Researcher: The target is phosphoribosylamine--glycine ligase from Lactobacillaceae, possibly just one domain of it.

Target sequence: MRILPMAQDHKRAYDGDRGPNTGGMGSYSPVPQLAKIDYQRMVEEVVKPTVAGLASGNYNYHGILYIGLMLTNDGPKVIEYNVRLGDPETQVVLPRLASDFAEICDCAVRNQALPEVKENKQAILGVVLCAKGYPQNPKSGFKLPGLPADPNIFIDYANVAGQTGNLTAAGGRILMVISSQDSLPKAYQAVYNYLKGVSSDHVFYRHDIGKKALAEH

Starting minibinder: GLPLVIPVILNLPGDPENKEKESDFSIPAPIADDDDDKKSELTLRVTKDDDGNIESIKIVSKVLISS

Folding the sequences together gives this model.
Amino acid sequence: MRILPMAQDHKRAYDGDRGPNTGGMGSYSPVPQLAKIDYQRMVEEVVKPTVAGLASGNYNYHGILYIGLMLTNDGPKVIEYNVRLGDPETQVVLPRLASDFAEICDCAVRNQALPEVKENKQAILGVVLCAKGYPQNPKSGFKLPGLPADPNIFIDYANVAGQTGNLTAAGGRILMVISSQDSLPKAYQAVYNYLKGVSSDHVFYRHDIGKKALAEH
Amino acid sequence: GLPLVIPVILNLPGDPENKEKESDFSIPAPIADDDDDKKSELTLRVTKDDDGNIESIKIVSKVLISS
């Protein structure tokens, strides 16, 4: 097995982790508030037992296992498993790989020894832009707000329709605004400075993605 | 608590001829629920697609261990 970079999950729709659960409102990586001992506990108490159980079941599997967990004062607790890349966590995990992810996937598919996973020193933060009424009753069909080019920003479109230059919202989570910077505070600042310039009565986003990481230095 | 996601790349060379659609196994792992102090043994259900690839892994039961 190879462990990829971790991300913090933000399932709740509204600031302060309030409101209904969603597919995710934003994410970031690395998780600087995570102590090394707590990381070791997650590996020993959750990751290794799960993988050992799958191995003992003699399953033929070459893919991604996503492990959702809660780090508590009493240690790591499992929330869920997924056999797919997460959304929006993938958008902040994969850009942190210094290793060739396509090569890693090719080795997995061909049942070959997996390459070493190396991480770069970038910090990635992304905020999901949502249609108002998400998750229960999202608006749709409205024109996207102006999204000017910014050298510090990447836009990953999700639930959109139409053509480049004339996109409309087609679902609840419309797109993700992402920054890659040499520190998490810089990524946070870049994303939220950009979002201040995004104007629409049809959208919302959380204003506190990554705030816990910034409070813990 | 802090909600985290850990992605893992697996290369499990098991039996590609086994087309059993559903099977269960148990692991000693703590589960997140409304009670953070609980310890548990988890039963996981593996479901396969028509090609024998793992389609889902779900927690289907837990046994709580009293302190």

Modeller: All structures and effects on binding here are computed predictions, not measurements.

Researcher: Should I expect L4→P, V8→L, P30→K and D36→T to boost binding? Binder L4 packs against target Q8, V31, M42 and L69, V8 against M1, and P30 against P76. D36 has no steady partner.

Modeller: No, expect no change, so the starting design remains the current lead. Proline keeps target M42 and L69, leucine reaches I3, V47 and L65, and lysine pairs backbones with V78. Binder P3 loses its backbone bond to target D9, so gains and losses may cancel.

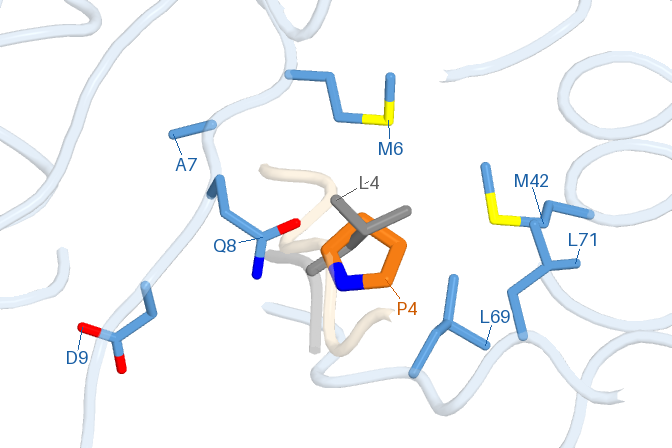
L4→P beside target M6, M42 and L69, with the old side chain gray, the new one orange and target residues blue. Only one of the repeated predictions is pictured each time, with dashes for its possible hydrogen bonds; the description keeps to bonds found in a majority of the models.

Researcher: Do G1→E, L4→F, P13→A and A29→R raise, lower or preserve binding? Besides the L4 contacts, binder G1 grazes target M70 and L71, P13 grazes Y59, H62 and N111, and A29 has no steady contact.

Modeller: They are predicted to lower it. Phenylalanine reaches target L34, but binder L2 loses its backbone bond to target L71, and the arginine sits near the positive K77. Crowding or repulsion could be responsible.

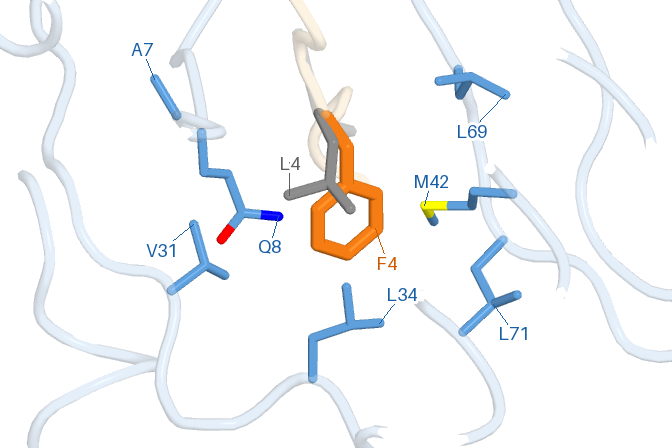
L4→F with target V31, L34, M42 and L71.

Researcher: Are I6→K, N11→A and K48→S an upgrade? Binder I6 lies against target M6, M42, V47 and L69, N11 hydrogen-bonds to H62 and Q112, and K48 leans on Y59.

Modeller: No, a predicted downgrade. The new lysine hydrogen-bonds to target Y39 but brings charge into a greasy site, which is probably costly. Alanine gives up both hydrogen bonds, and serine loses target Y59.

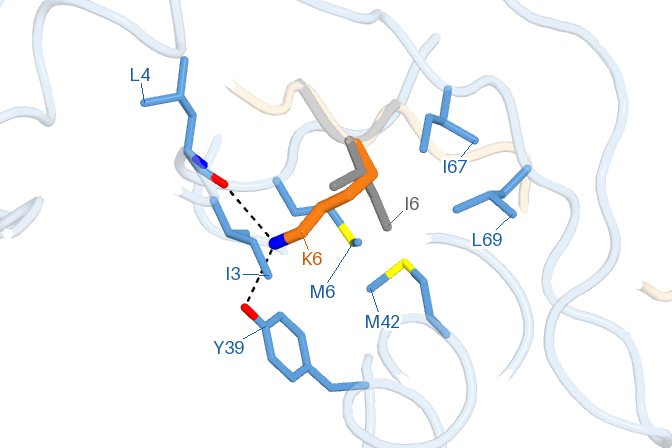
I6→K among target M6, Y39, M42 and I67.

Researcher: Do I6→T, L10→R, D15→E and F25→L cost us anything? Apart from I6 in that site, binder L10 contacts target V51, Y61 and L65, D15 pairs backbones with N58, and F25 covers G53, L54 and Y59.

Modeller: Yes, the predicted loss is large. The variant has no reliable pose, so its contacts can't be read. Polar side chains at the hydrophobic positions 6 and 10 are plausible culprits.

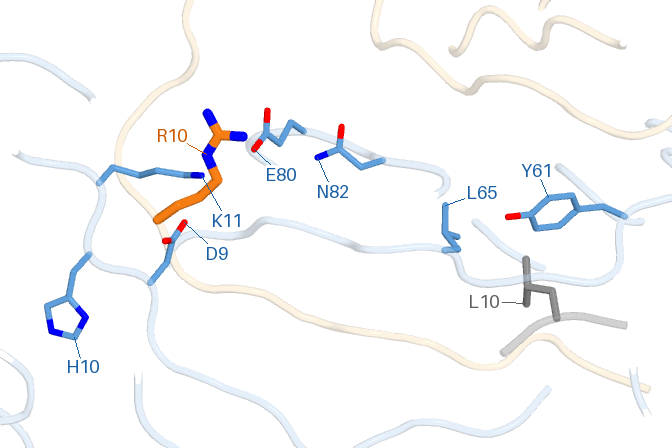
L10→R near target Y61 and L65, with the variant laid onto the earlier design's pose.

Researcher: Should I expect a boost from V8→M, I31→V and G52→A? Binder V8 touches target M1, I31 has no steady partner, and G52 brushes N60.

Modeller: No, expect about the same, and the current lead stays. Methionine reaches target V47, L65 and I67, while the other two new residues contribute little contact. Position 8 seems to have room to spare without rewarding its use.

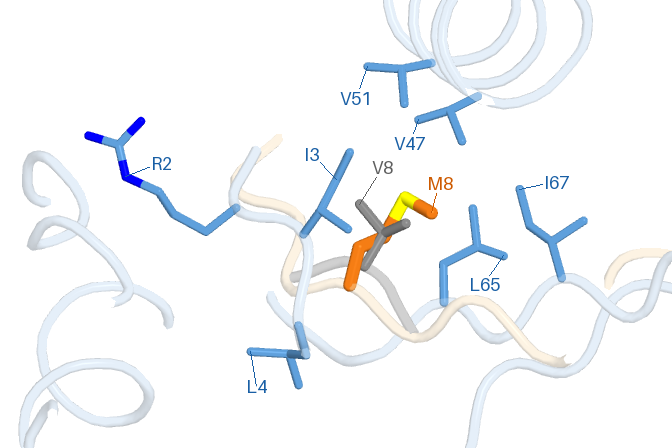
V8→M with target V47, L65 and I67.

Researcher: Which way do A29→V, P30→V and I54→E move binding? Binder A29 is free of steady contact, P30 rests on target P76, and I54 on Y59 and Y61.

Modeller: They lower it sharply in the prediction. Glutamate loses both target tyrosines, and V30 only grazes target D87, suggesting a shifted pose. Replacing hydrophobic cover with a charge may contribute.

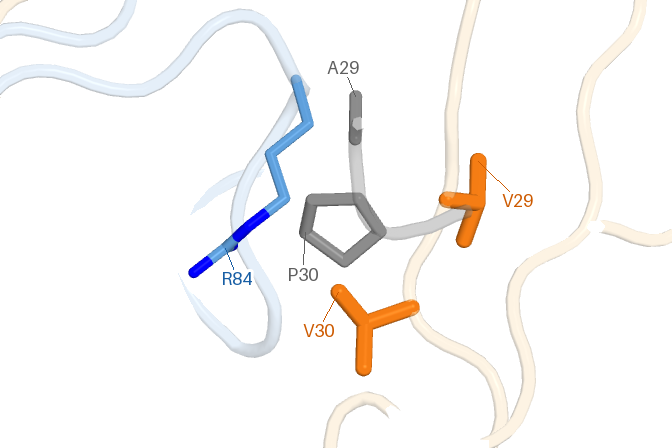
P30→V and A29→V with target R84, the old binder laid onto the new pose.

Researcher: Are L12→T, P13→V and F25→Q an upgrade? Binder L12 sits against target L54, A55 and Y61, P13 is peripheral, and F25 also covers target L54.

Modeller: No, a large modelled downgrade. Threonine hydrogen-bonds to the backbone of target Y59 and Y61, and glutamine to S56, but neither packs against L54. Those bonds probably can't repay the lost hydrophobic burial.

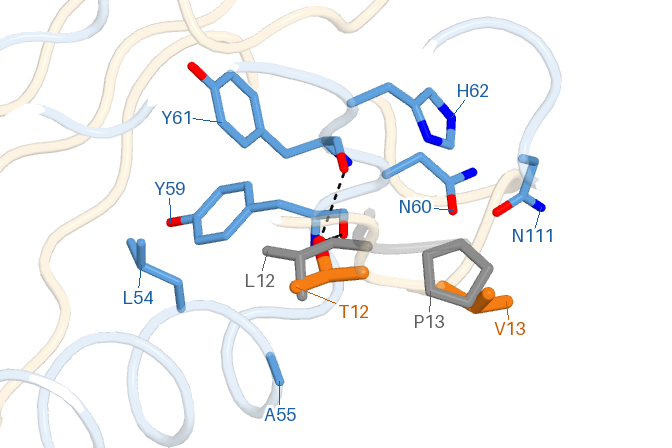
L12→T and P13→V near target L54, A55, Y61 and H62.

Researcher: Is there a cost to I6→R, V8→A and I27→L? Binder I6 and V8 pair backbones with target I67 and L65, and I27 lies on P49 and T50.

Modeller: Yes, a heavy loss is predicted. Both backbone pairings survive, and leucine keeps isoleucine's partners. But arginine puts charge among target I3, M6 and V47, and alanine loses its packing. Strand pairing alone appears insufficient.

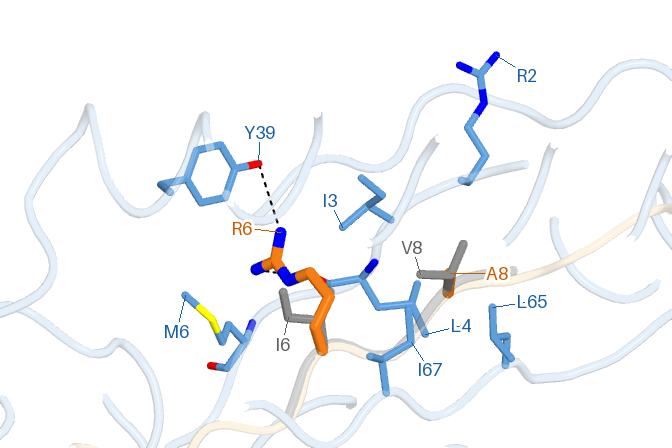
I6→R and V8→A with target I3, M6, Y39, L65 and I67.

Researcher: Should V8→F, I9→V, D15→S and S56→V boost binding? Binder V8 touches target M1, and I9 nestles among L4, I64, F101, I104 and L114. Binder D15 holds target N58 by its backbone, and S56 skims V83.

Modeller: No, expect little change, and none is kept. Phenylalanine spreads over target I3, V47, V51, L65 and I67, while the shorter V9 loses I64 and F101, perhaps an even trade. Serine keeps the backbone bond, which needs no particular side chain.

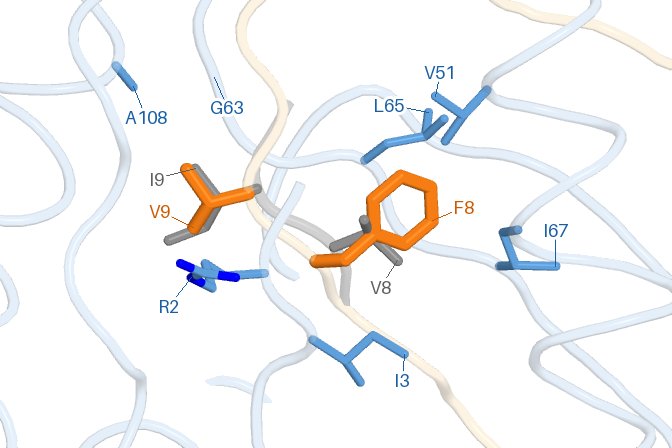
I9→V and V8→F with target I3, V51, L65, I67 and A108.

Researcher: Do P13→F, D15→G and I31→E raise, lower or preserve binding? Binder P13 brushes target Y59, H62 and N111, D15 pairs with N58, and I31 has no regular partner.

Modeller: The prediction is that they lower it. Phenylalanine gains packing against target H62 and N111, and E31 a backbone bond to R41. However, binder F25 loses target Y59, and I27 loses T50. The contacts don't clearly explain the decline.

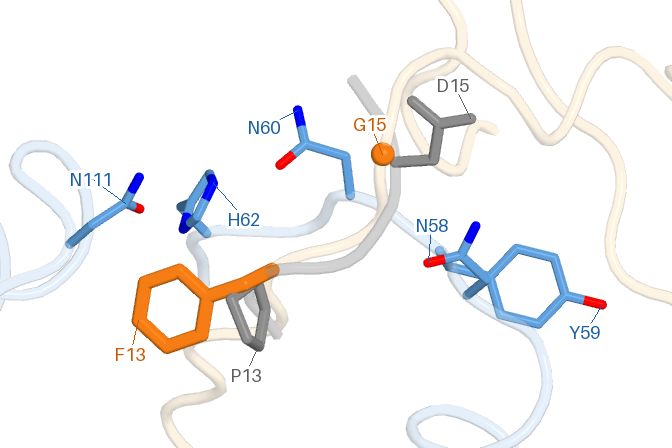
P13→F and D15→G beside target N58, H62 and N111.

Researcher: Would L4→P, F25→K, L42→I and I57→F be an upgrade? Binder L4 contacts target M42 and L69, F25 covers G53, L54 and Y59, L42 meets V78, and I57 meets L54, Y81 and V83.

Modeller: No, a computed downgrade. F57 gains target Y61 and L65, and I42 moves to Y81, but lysine leaves G53 and L54. Binder L2 and P3 also lose backbone bonds. L4→P was tolerated earlier, so I suspect the other edits or the combination.

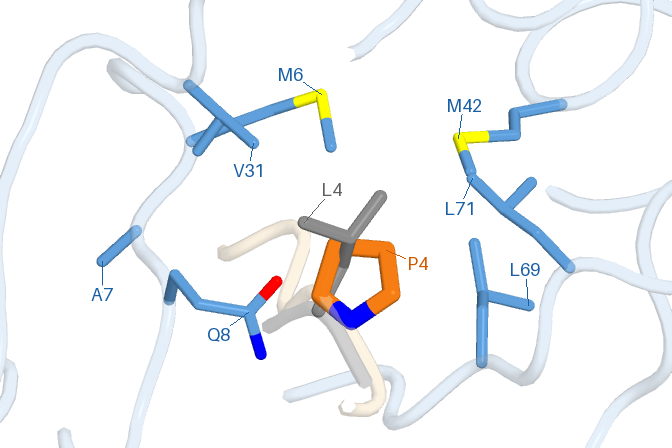
L4→P with target M6, V31, M42 and L69.

Researcher: Do P3→N, N11→Q, E17→N and D37→G cost anything? Binder P3 touches target D9 and M70, and N11 hydrogen-bonds to H62 and the Q112 backbone. E17 and D37 have no steady contacts.

Modeller: No, the variant is predicted to gain binding and becomes the current lead, with all four edits. Glutamine hydrogen-bonds to the backbones of target C107 and Q112 while packing against H62, A108 and L114. N3 keeps the backbone bond to target D9. Glutamine's longer reach may help, though no edit is isolated.

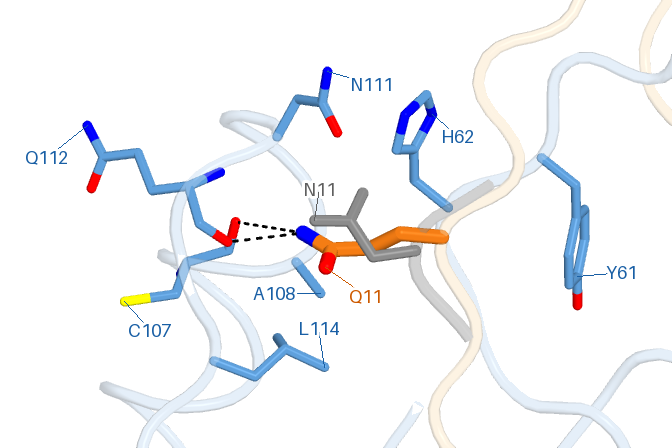
N11→Q among target H62, C107, A108, Q112 and L114.

Researcher: On that design, should I expect a boost from D15→Y, S23→I and I59→L? Binder D15 has a backbone bond to target N58, S23 hydrogen-bonds to Y59, and I59 contacts V78 and Y81.

Modeller: No, expect a decline. Tyrosine keeps the backbone bond, but I23 only grazes target Y59, and leucine loses Y81. Binder Q11 also slips off target H62, so several small losses may add up.

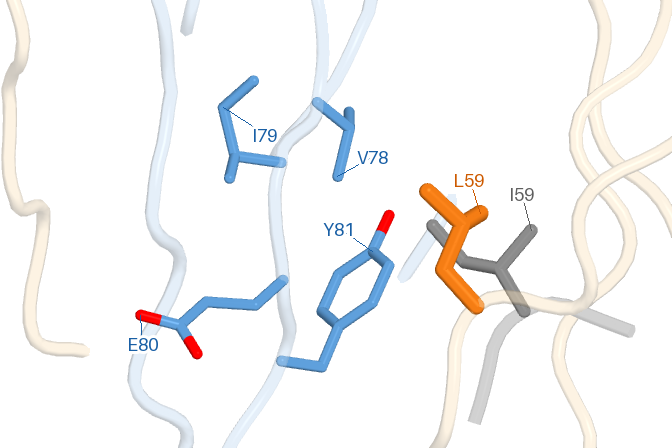
I59→L beside target V78 and Y81.

Researcher: What do L4→F, L10→F, G14→Y and A32→M do to binding? Binder L4 now contacts target M6, Q8, V31 and M42, and L10 contacts V51, Y61 and L65. Binder G14 pairs backbones with target Y59, and A32 grazes K77.

Modeller: They lower predicted binding greatly. The larger side chains find new partners, yet F10 loses its backbone bond to target G63, and Y14 its bond to Y59. Bulk probably disturbs the strand pairing.

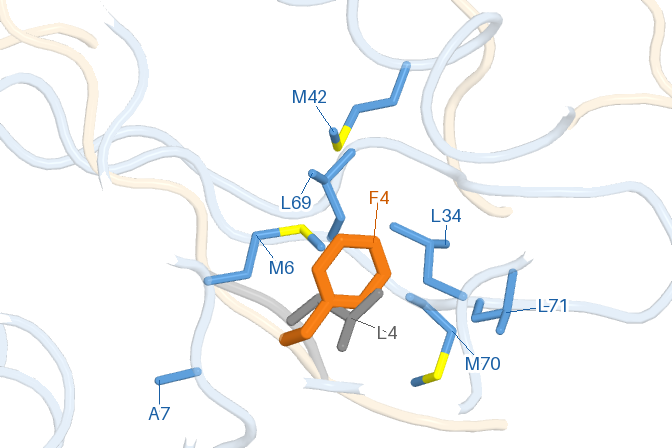
L4→F among target M6, L34, M42, L69 and L71.

Researcher: Are L2→S, L12→F, G14→Q and V46→F an upgrade? Binder L2 packs against target Q33 and L71 and pairs backbones with L71. Binder L12 covers target L54, A55, Y59 and Y61, while G14 and V46 both meet Y59.

Modeller: No, a steep predicted downgrade. Serine trades its contacts for a hydrogen bond to target K212, and glutamine loses the Y59 pairing. F12 adds target V51 and F46 adds L54, but the long strand is probably loosened at both ends.

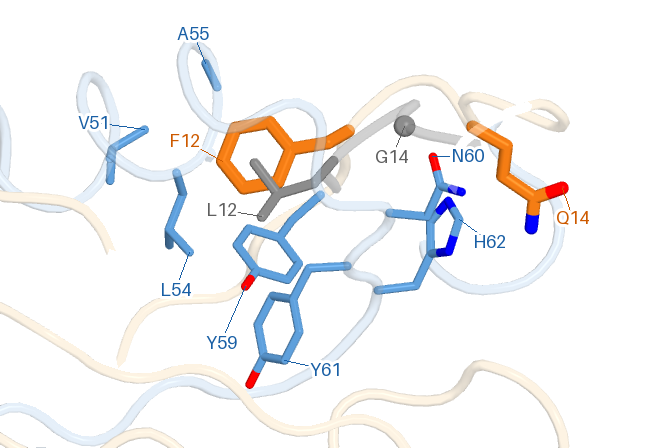
L12→F and G14→Q with target V51, L54, Y59 and Y61.

Researcher: Do S23→G, P30→I and I31→P cost us anything? Binder S23 hydrogen-bonds to target Y59, P30 now lies against E45, V46 and K77, and I31 skims K77.

Modeller: No, binding is predicted to improve, and all three carry into the current lead. Glycine gives up the hydrogen bond, but I30 packs against target K77 and pairs backbones with V78. Unlike proline, isoleucine has a backbone NH to donate, and P31 may stiffen the loop. P30→K made that pairing without a gain, so it is probably only part of the reason.

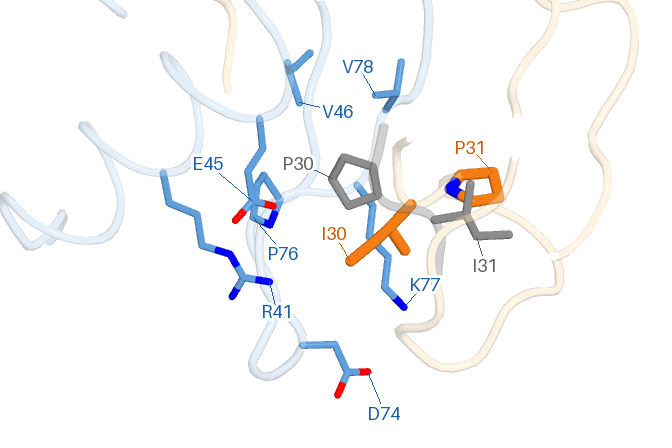
P30→I and I31→P beside target E45, K77 and V78.

Researcher: Which design is best overall, and what does this target want?

Modeller: The best carries P3→N, N11→Q, E17→N, S23→G, P30→I, I31→P and D37→G. It has a confidently modelled interface and is predicted to bind better than the start.

Final sequence: GLNLVIPVILQLPGDPNNKEKEGDFSIPAIPADDDDGKKSELTLRVTKDDDGNIESIKIVSKVLISS

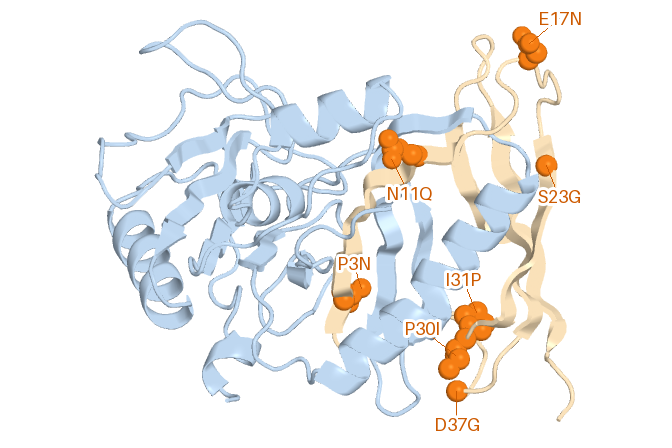
The final complex, with the target pale blue, the binder pale orange and side chains that differ from the start as orange spheres.

The predictions favor a binder strand, residues 2 to 12, that pairs its backbone with target strands on both sides. It needs aliphatic side chains at binder positions 2, 4, 6, 9, 10 and 12, while position 8 accepts hydrophobes from valine to phenylalanine. The favored design also has glutamine at 11 for hydrogen bonding, glycine at 14, and isoleucine and proline at 30 and 31 beside target K77 and V78. Binder F25, I54 and I57 supply hydrophobic cover around target L54, Y59 and Y61.

Since edits come in groups, the warnings are inferences. The predictions favor avoiding polar or charged side chains at binder positions 6, 10, 12, 25 and 54, and extra bulk at 4, 10 and 14. Added contacts seem to be worth little when they come at the expense of backbone pairing.